Shaping a minibinder for a DUF192 protein

An arginine stands out in a loop near the end of the target chain, offering a positive charge beside a stretch of hydrophobic surface. The target is a DUF192 domain-containing protein from a Gammaproteobacteria bacterium, and the binder is a helical minibinder of 64 residues. Every structure and outcome here comes from computation, with no assay behind it.

The target sequence: MQLRLLTILLLLVACGPSSEAVERDPALAGYFSAPLKIEGEETSHDIVAYLAVTERQRQHGLMFVRQLPDDHGMLFIYDQPRHISMWMKNTFIPLDMLFIRADGVIDSIVTDTTPHSLDSIRAANPVVAVLELNAGSVERLGIKTGDRIIYRAFTAGD

The starting binder: GKPLTYLDVFREMRKFIEENPDEKDIEELFKAFLEFMKKNGYLPNFDDSDIDFFREFFEMMFRR

That arginine is R152, and the binder meets it with Y6, S49 and D50. Each round edits the parent sequence, the best design so far. Edited positions are always the binder's, and the residues they touch are the target's.

We begin with L to F at position 7 and R to Q at position 64. L7, in the first helix, rests against A102 and V128, while the terminal R64 grazes T54, R56 and Q57. Is this variant predicted to bind worse than the parent sequence? Yes, it is worse. F7 also reaches I77, Y78, A153 and F154, and Q64 lies against T54 and Q57, but the binder's T5 loses the target's T155 and its M60 loses a backbone hydrogen bond to Q57. Touching more residues need not mean a better fit.

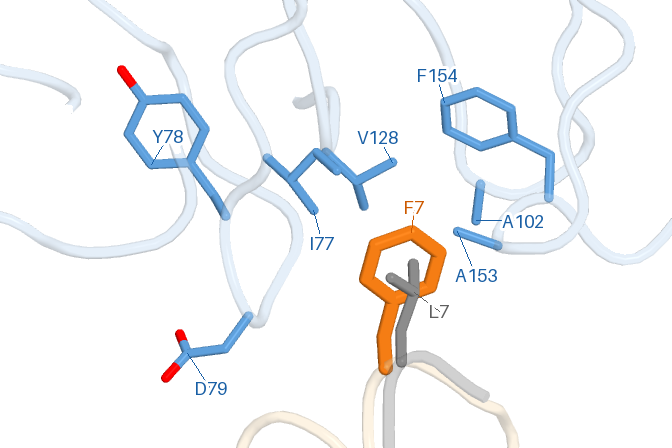
L to F at position 7 near target I77, A102, V128 and F154, with the old side chain gray, the new one orange and the target blue. Throughout, dashed lines are the polar contacts of just the one model drawn; the text follows the consensus of the predictions, so the two can differ.

How would R to H at position 64, by itself, change the interaction, given the arginine's faint contacts? It would weaken it, by prediction. H64 settles on T54, and the binder's T5 and M60 suffer the same losses as before. The local contacts do not explain why.

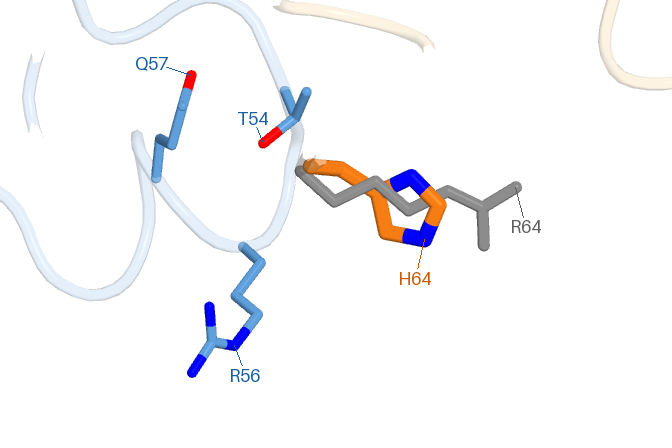
R to H at position 64, with target T54, R56 and Q57.

R11, in the binder's first helix, leans on the target's D79 and hydrogen bonds to its backbone. Is predicted binding worse or better with R to S at position 11? Worse. Serine still touches D79, but the bond is gone and the binder shifts. The arginine's reach probably helps hold this helix in place.

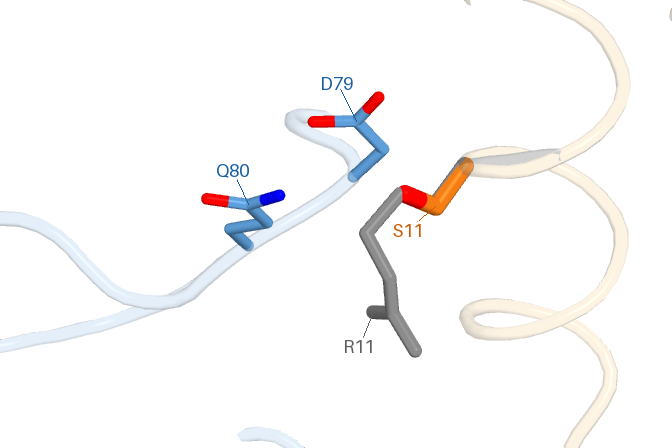
R to S at position 11 near target D79 and Q80, with the old binder laid onto the new pose.

The binder's F53, in the third helix, lies across Y151, R152 and A153. Does F to P at position 53 give a worse predicted binder? Yes, far worse, with no reliable placement on the target. Proline removes the aromatic ring and cannot donate a helical backbone hydrogen bond, so both packing and helix may suffer.

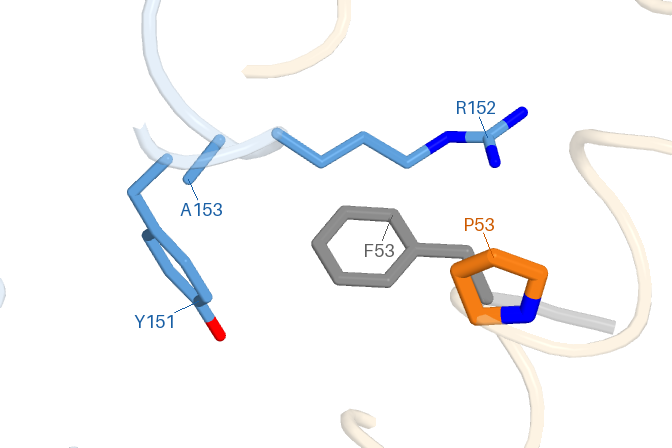
F to P at position 53 near target Y151, R152 and A153, laid onto the earlier design's pose.

T5, in the binder's opening loop, touches T155, and R63, in the third helix, touches F32. How would T to H at position 5 with R to N at position 63 change the interaction? It is predicted to strengthen it, and both edits enter the parent sequence. H5 hydrogen bonds to the backbone of A102 and nestles against A102 and F154, while N63 makes no lasting contact. A ring that both packs and bonds seems suited to this spot, though the pair shares the credit.

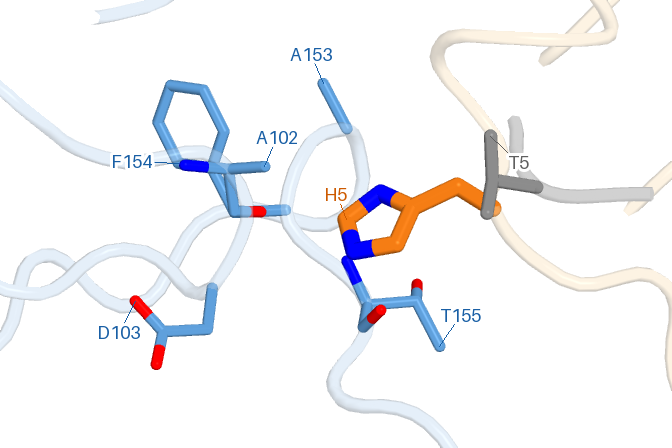
T to H at position 5, with target A102, F154 and T155.

Next come D to N at position 47, a loop site that brushes R152, and M to I at position 60, a third-helix site against F32, L51 and V53. Is modelled binding worse or better? Better, and both are carried forward. N47 remains peripheral, and I60 keeps F32 and V53. The binder's L7 leaves A102, but its F10, F57 and M61 gain the target's I77, L51 and V53, respectively. The hydrophobic face may be seating more snugly, although neither edit is tested alone.

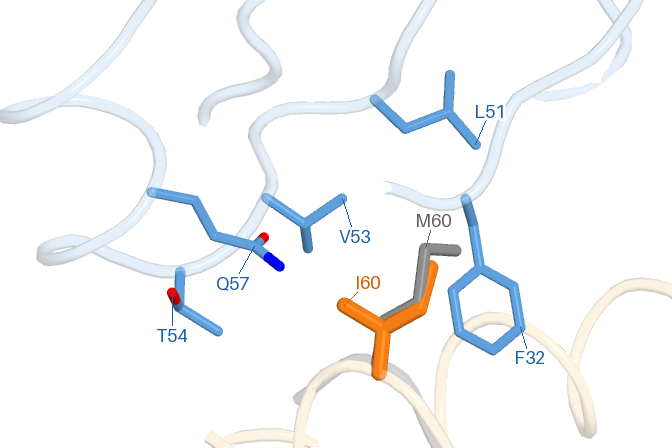
M to I at position 60, with target F32, L51 and V53.

Now take R to Y at position 11, which holds D79, and E to K at position 56, in the third helix against F32. Is this variant predicted to bind worse? Yes, far worse, and no convincing complex emerges. Losing the arginine fits the serine result, but the charge reversal could also contribute.

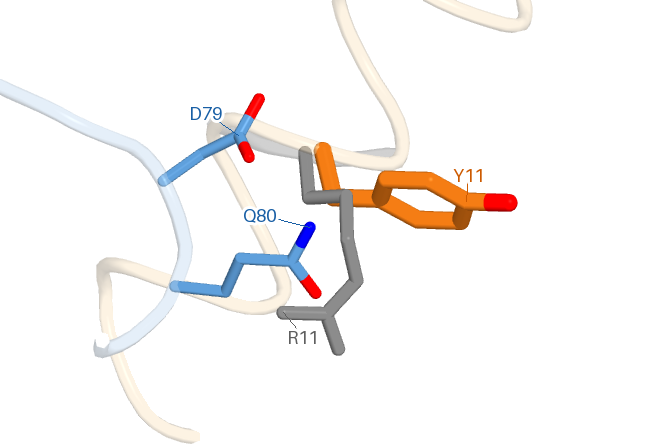
R to Y at position 11 near target D79 and Q80, laid onto the earlier design's pose.

P3, in the binder's opening loop, rests on the target's G157. What would P to N at position 3 do to the interaction? It would strengthen it in the model, so the parent sequence takes it on. N3 hydrogen bonds to D158 through both side chain and backbone, while the binder's L4 gives up a backbone bond to G157. Asparagine supplies donors that proline lacks, which probably helps secure the target's acidic end.

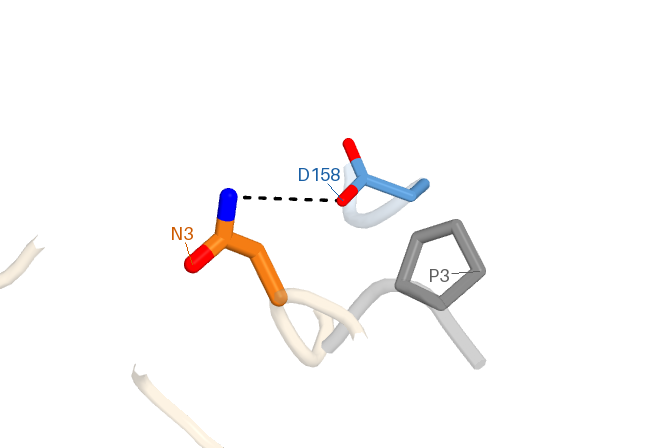
P to N at position 3 beside target D158, with the old binder laid onto the new pose.

K2, in the same loop, skims D158, and M61, in the third helix, covers V53. Is predicted binding worse or better with K to Y at position 2 and M to S at position 61? Much worse. Y2 finds no stable partner, S61 hardly reaches V53 or T54, and the binder's N3 loses its bonds to D158. Lost hydrophobic cover and a loosened loop are both plausible causes.

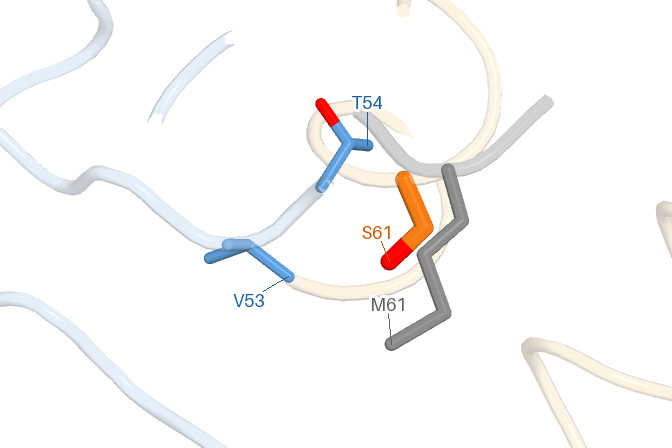
M to S at position 61, with target V53 and T54.

The binder's R64 now lies against T54. Is the variant with R to D at position 64 expected to bind worse? No, it is about equivalent, and the parent sequence stays. D64 hydrogen bonds to T54 and forms a salt bridge with R56. Perhaps such bonds at a chain end barely repay the cost of displacing water.

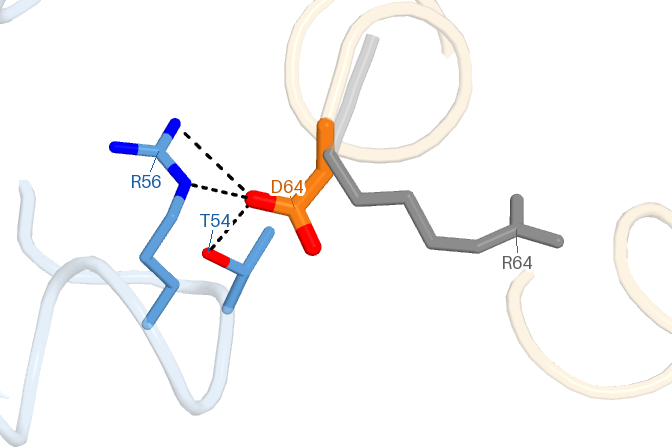
R to D at position 64, with target T54 and R56.

N3 bonds to D158, while H5 bonds to A102 and also contacts F154, T155 and A156. How would N to H at position 3 with H to T at position 5 change things? They would weaken predicted binding. Neither replacement holds a steady contact, and the binder's Y6 trades its backbone bond with T155 for contact with A156 and G157. The loop appears to lose its anchors.

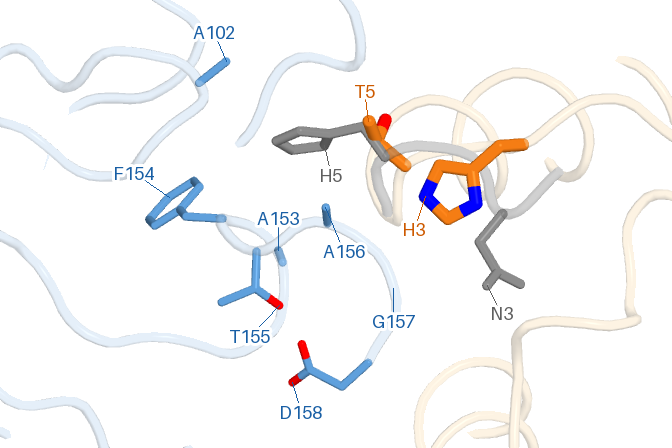
N to H at position 3 and H to T at position 5, with target A102, F154, T155 and D158.

In the third helix, S49 hydrogen bonds to R152 and D50 forms a salt bridge with it. Is computed binding worse or better with S to T at position 49 and D to T at position 50? Worse. T49 bonds to R152 through backbone, but T50 scarcely meets it. Leaving the arginine without its acidic partner is a likely cost.

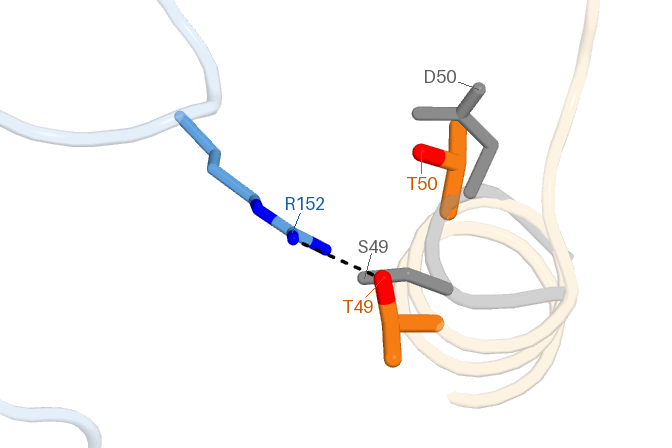
S to T at position 49 and D to T at position 50, with target R152.

Consider N to H at position 3 with H to L at position 5, replacing the links to D158 and A102. Is this variant predicted to bind worse? Yes, far worse. Both new residues touch only A156, and the binder's F10 loses I77. Leucine has bulk but no side-chain donor, suggesting that hydrophobicity cannot substitute for this loop's hydrogen bonds.

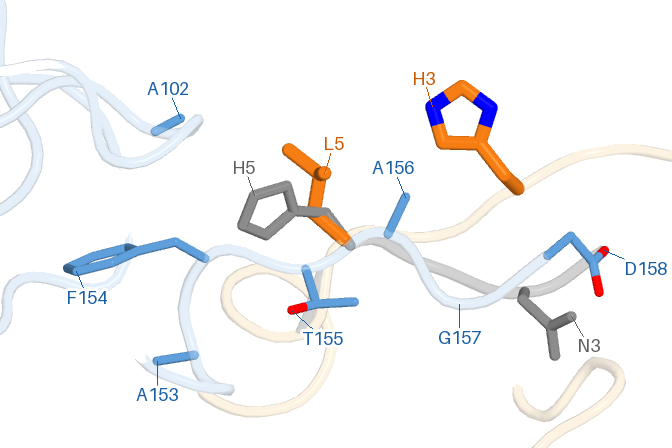
N to H at position 3 and H to L at position 5, with target A102, A156 and D158.

Y6, in the first helix, contacts R152, A153 and T155 and pairs its backbone with that of T155, while R11 holds D79. How would Y to P at position 6 with R to A at position 11 change the interaction? They would greatly weaken it, by prediction. P6 keeps only A153, A11 touches D79 without bonding, and the binder's N3 loses its bonds to D158. The helix probably loses support at both positions.

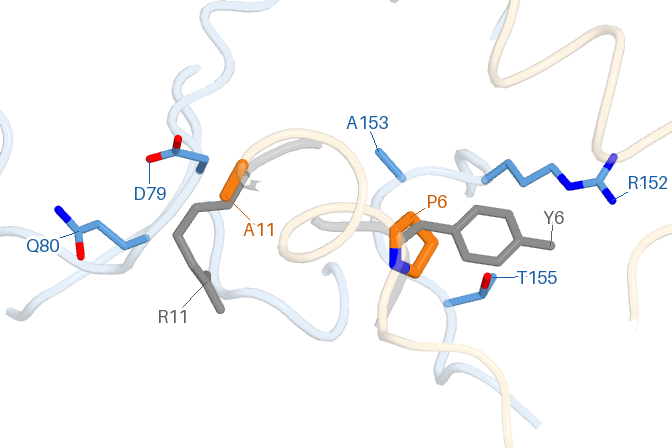
Y to P at position 6 and R to A at position 11, with target D79, R152, A153 and T155.

Is predicted binding worse or better with H to Y at position 5, which grips A102, and F to W at position 53, which covers Y151, R152 and A153? Much worse. W53 keeps those neighbors and adds a hydrogen bond to Y151, but Y5 touches only T155 and A156, and N3 no longer bonds to the target's D158. Either larger ring may be too bulky.

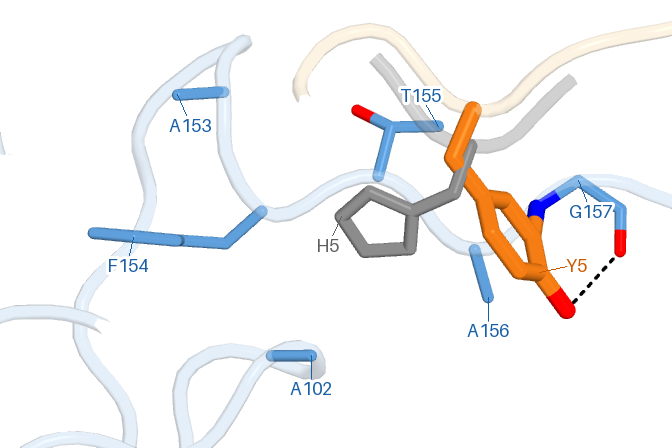
H to Y at position 5, with target A102, F154, T155 and A156.

The binder's L7 now touches V128 and A153, and its F57, in the third helix, spans L51, V53, I77 and Y151. Do L to F at position 7 and F to M at position 57 give a worse predicted binder? Yes, it is worse. F7 adds A102 and F154, but M57 retains only V53, and the binder's N3 bonds to D158 vanish. Methionine may be too slender for this broad patch, though phenylalanine at position 7 is again a possible cause.

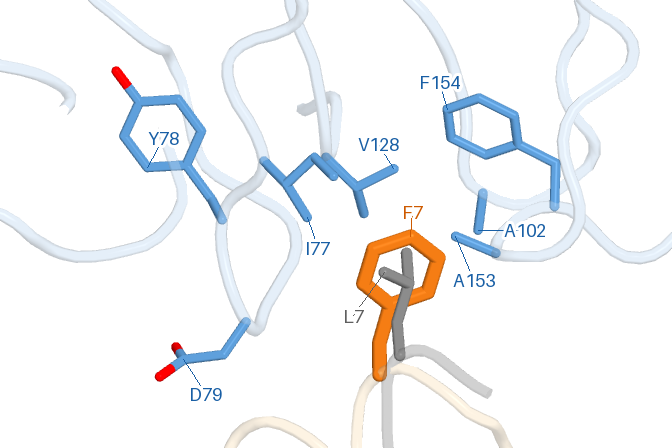
L to F at position 7, with target A102, V128, A153 and F154.

How would H to N at position 5, beside A102, and F to L at position 53, over Y151 to A153, change the interaction? They would sharply weaken it in the model, leaving no trustworthy arrangement to inspect. Both edits remove a flat ring, so shape may matter even when polar or hydrophobic character is preserved.

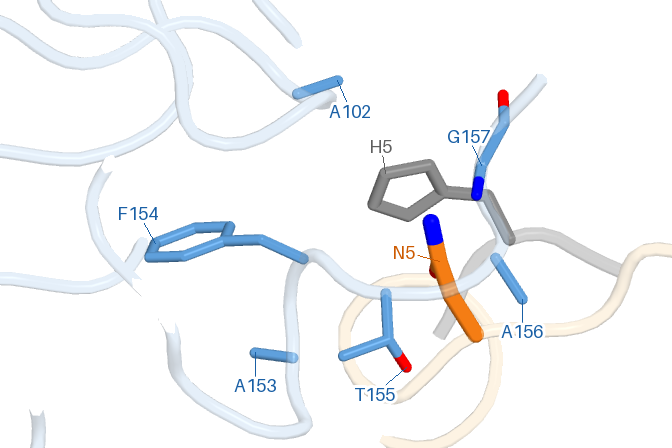
H to N at position 5, with target A102, F154 and T155.

H5 and Y6 bond to the backbones of the target's A102 and T155, respectively. Is predicted binding worse or better with H to T at position 5 and Y to P at position 6? Worse. T5 just grazes T155, P6 touches A153 and T155 without bonding, and N3 again loses its bonds to D158. These neighboring binder residues seem to depend on one another.

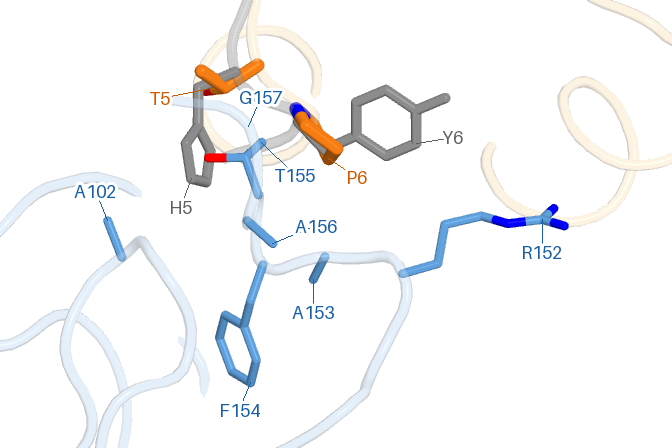
H to T at position 5 and Y to P at position 6, with target A102, A153 and T155.

Take K to Y at position 2, which skims D158, and I to K at position 60, which sits on F32 and V53. Is this variant predicted to bind worse? Yes, far worse, with no dependable docking. A charge would be costly on that hydrophobic patch, but the tyrosine appears in both this and an earlier large drop, so the cause stays open.

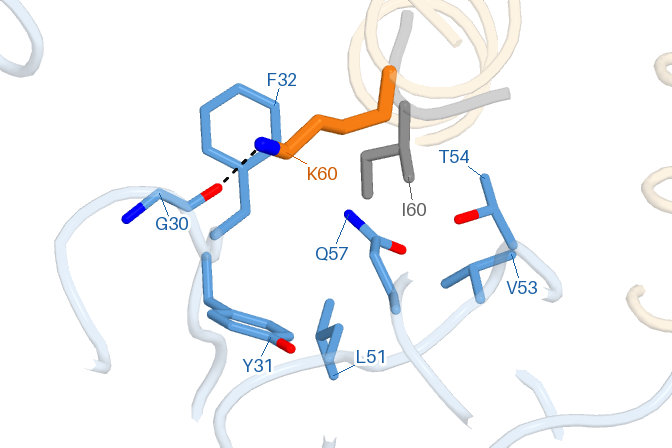
I to K at position 60, with target F32, L51 and V53.

The best design overall combines P to N at position 3, T to H at position 5, D to N at position 47, M to I at position 60 and R to N at position 63. It is predicted to bind far better than the start, with a confidently modelled interface.

Its sequence: GKNLHYLDVFREMRKFIEENPDEKDIEELFKAFLEFMKKNGYLPNFNDSDIDFFREFFEIMFNR

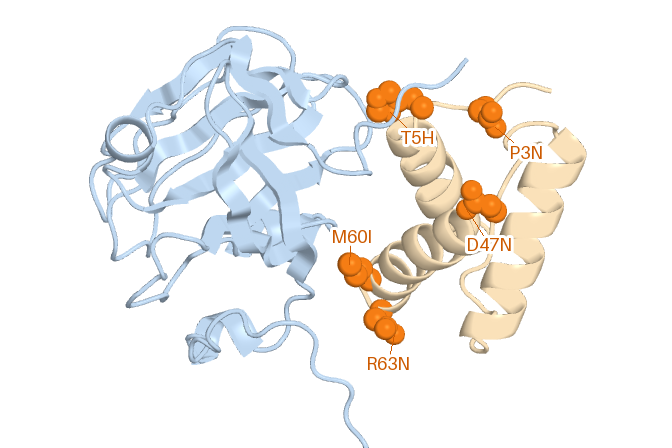
The final complex, with the target pale blue, the binder pale orange and side chains that differ from the start as orange spheres.

So what does this target want? The predictions favor a hydrophobic center held by polar anchors. Binder L7 and F10 cover the target's V128, A153 and I77, binder F53 and F57 lay phenyl rings over Y151 to A153 and the L51, V53 and I77 patch, and binder I60 and M61 supply nonpolar cover around F32 and V53. At the edges, the favored binder residues are N3 for D158, H5 for A102, Y6 for T155, R11 and R14 for D79, and S49 and D50 for R152.

The predictions discourage proline at binder positions 6 and 53, shortening R11, polar or charged residues at 60 and 61, and disturbing N3 and H5, though much of that evidence comes from paired edits. Larger rings and an extra salt bridge at the binder's tail bring no predicted gain in the variants tried.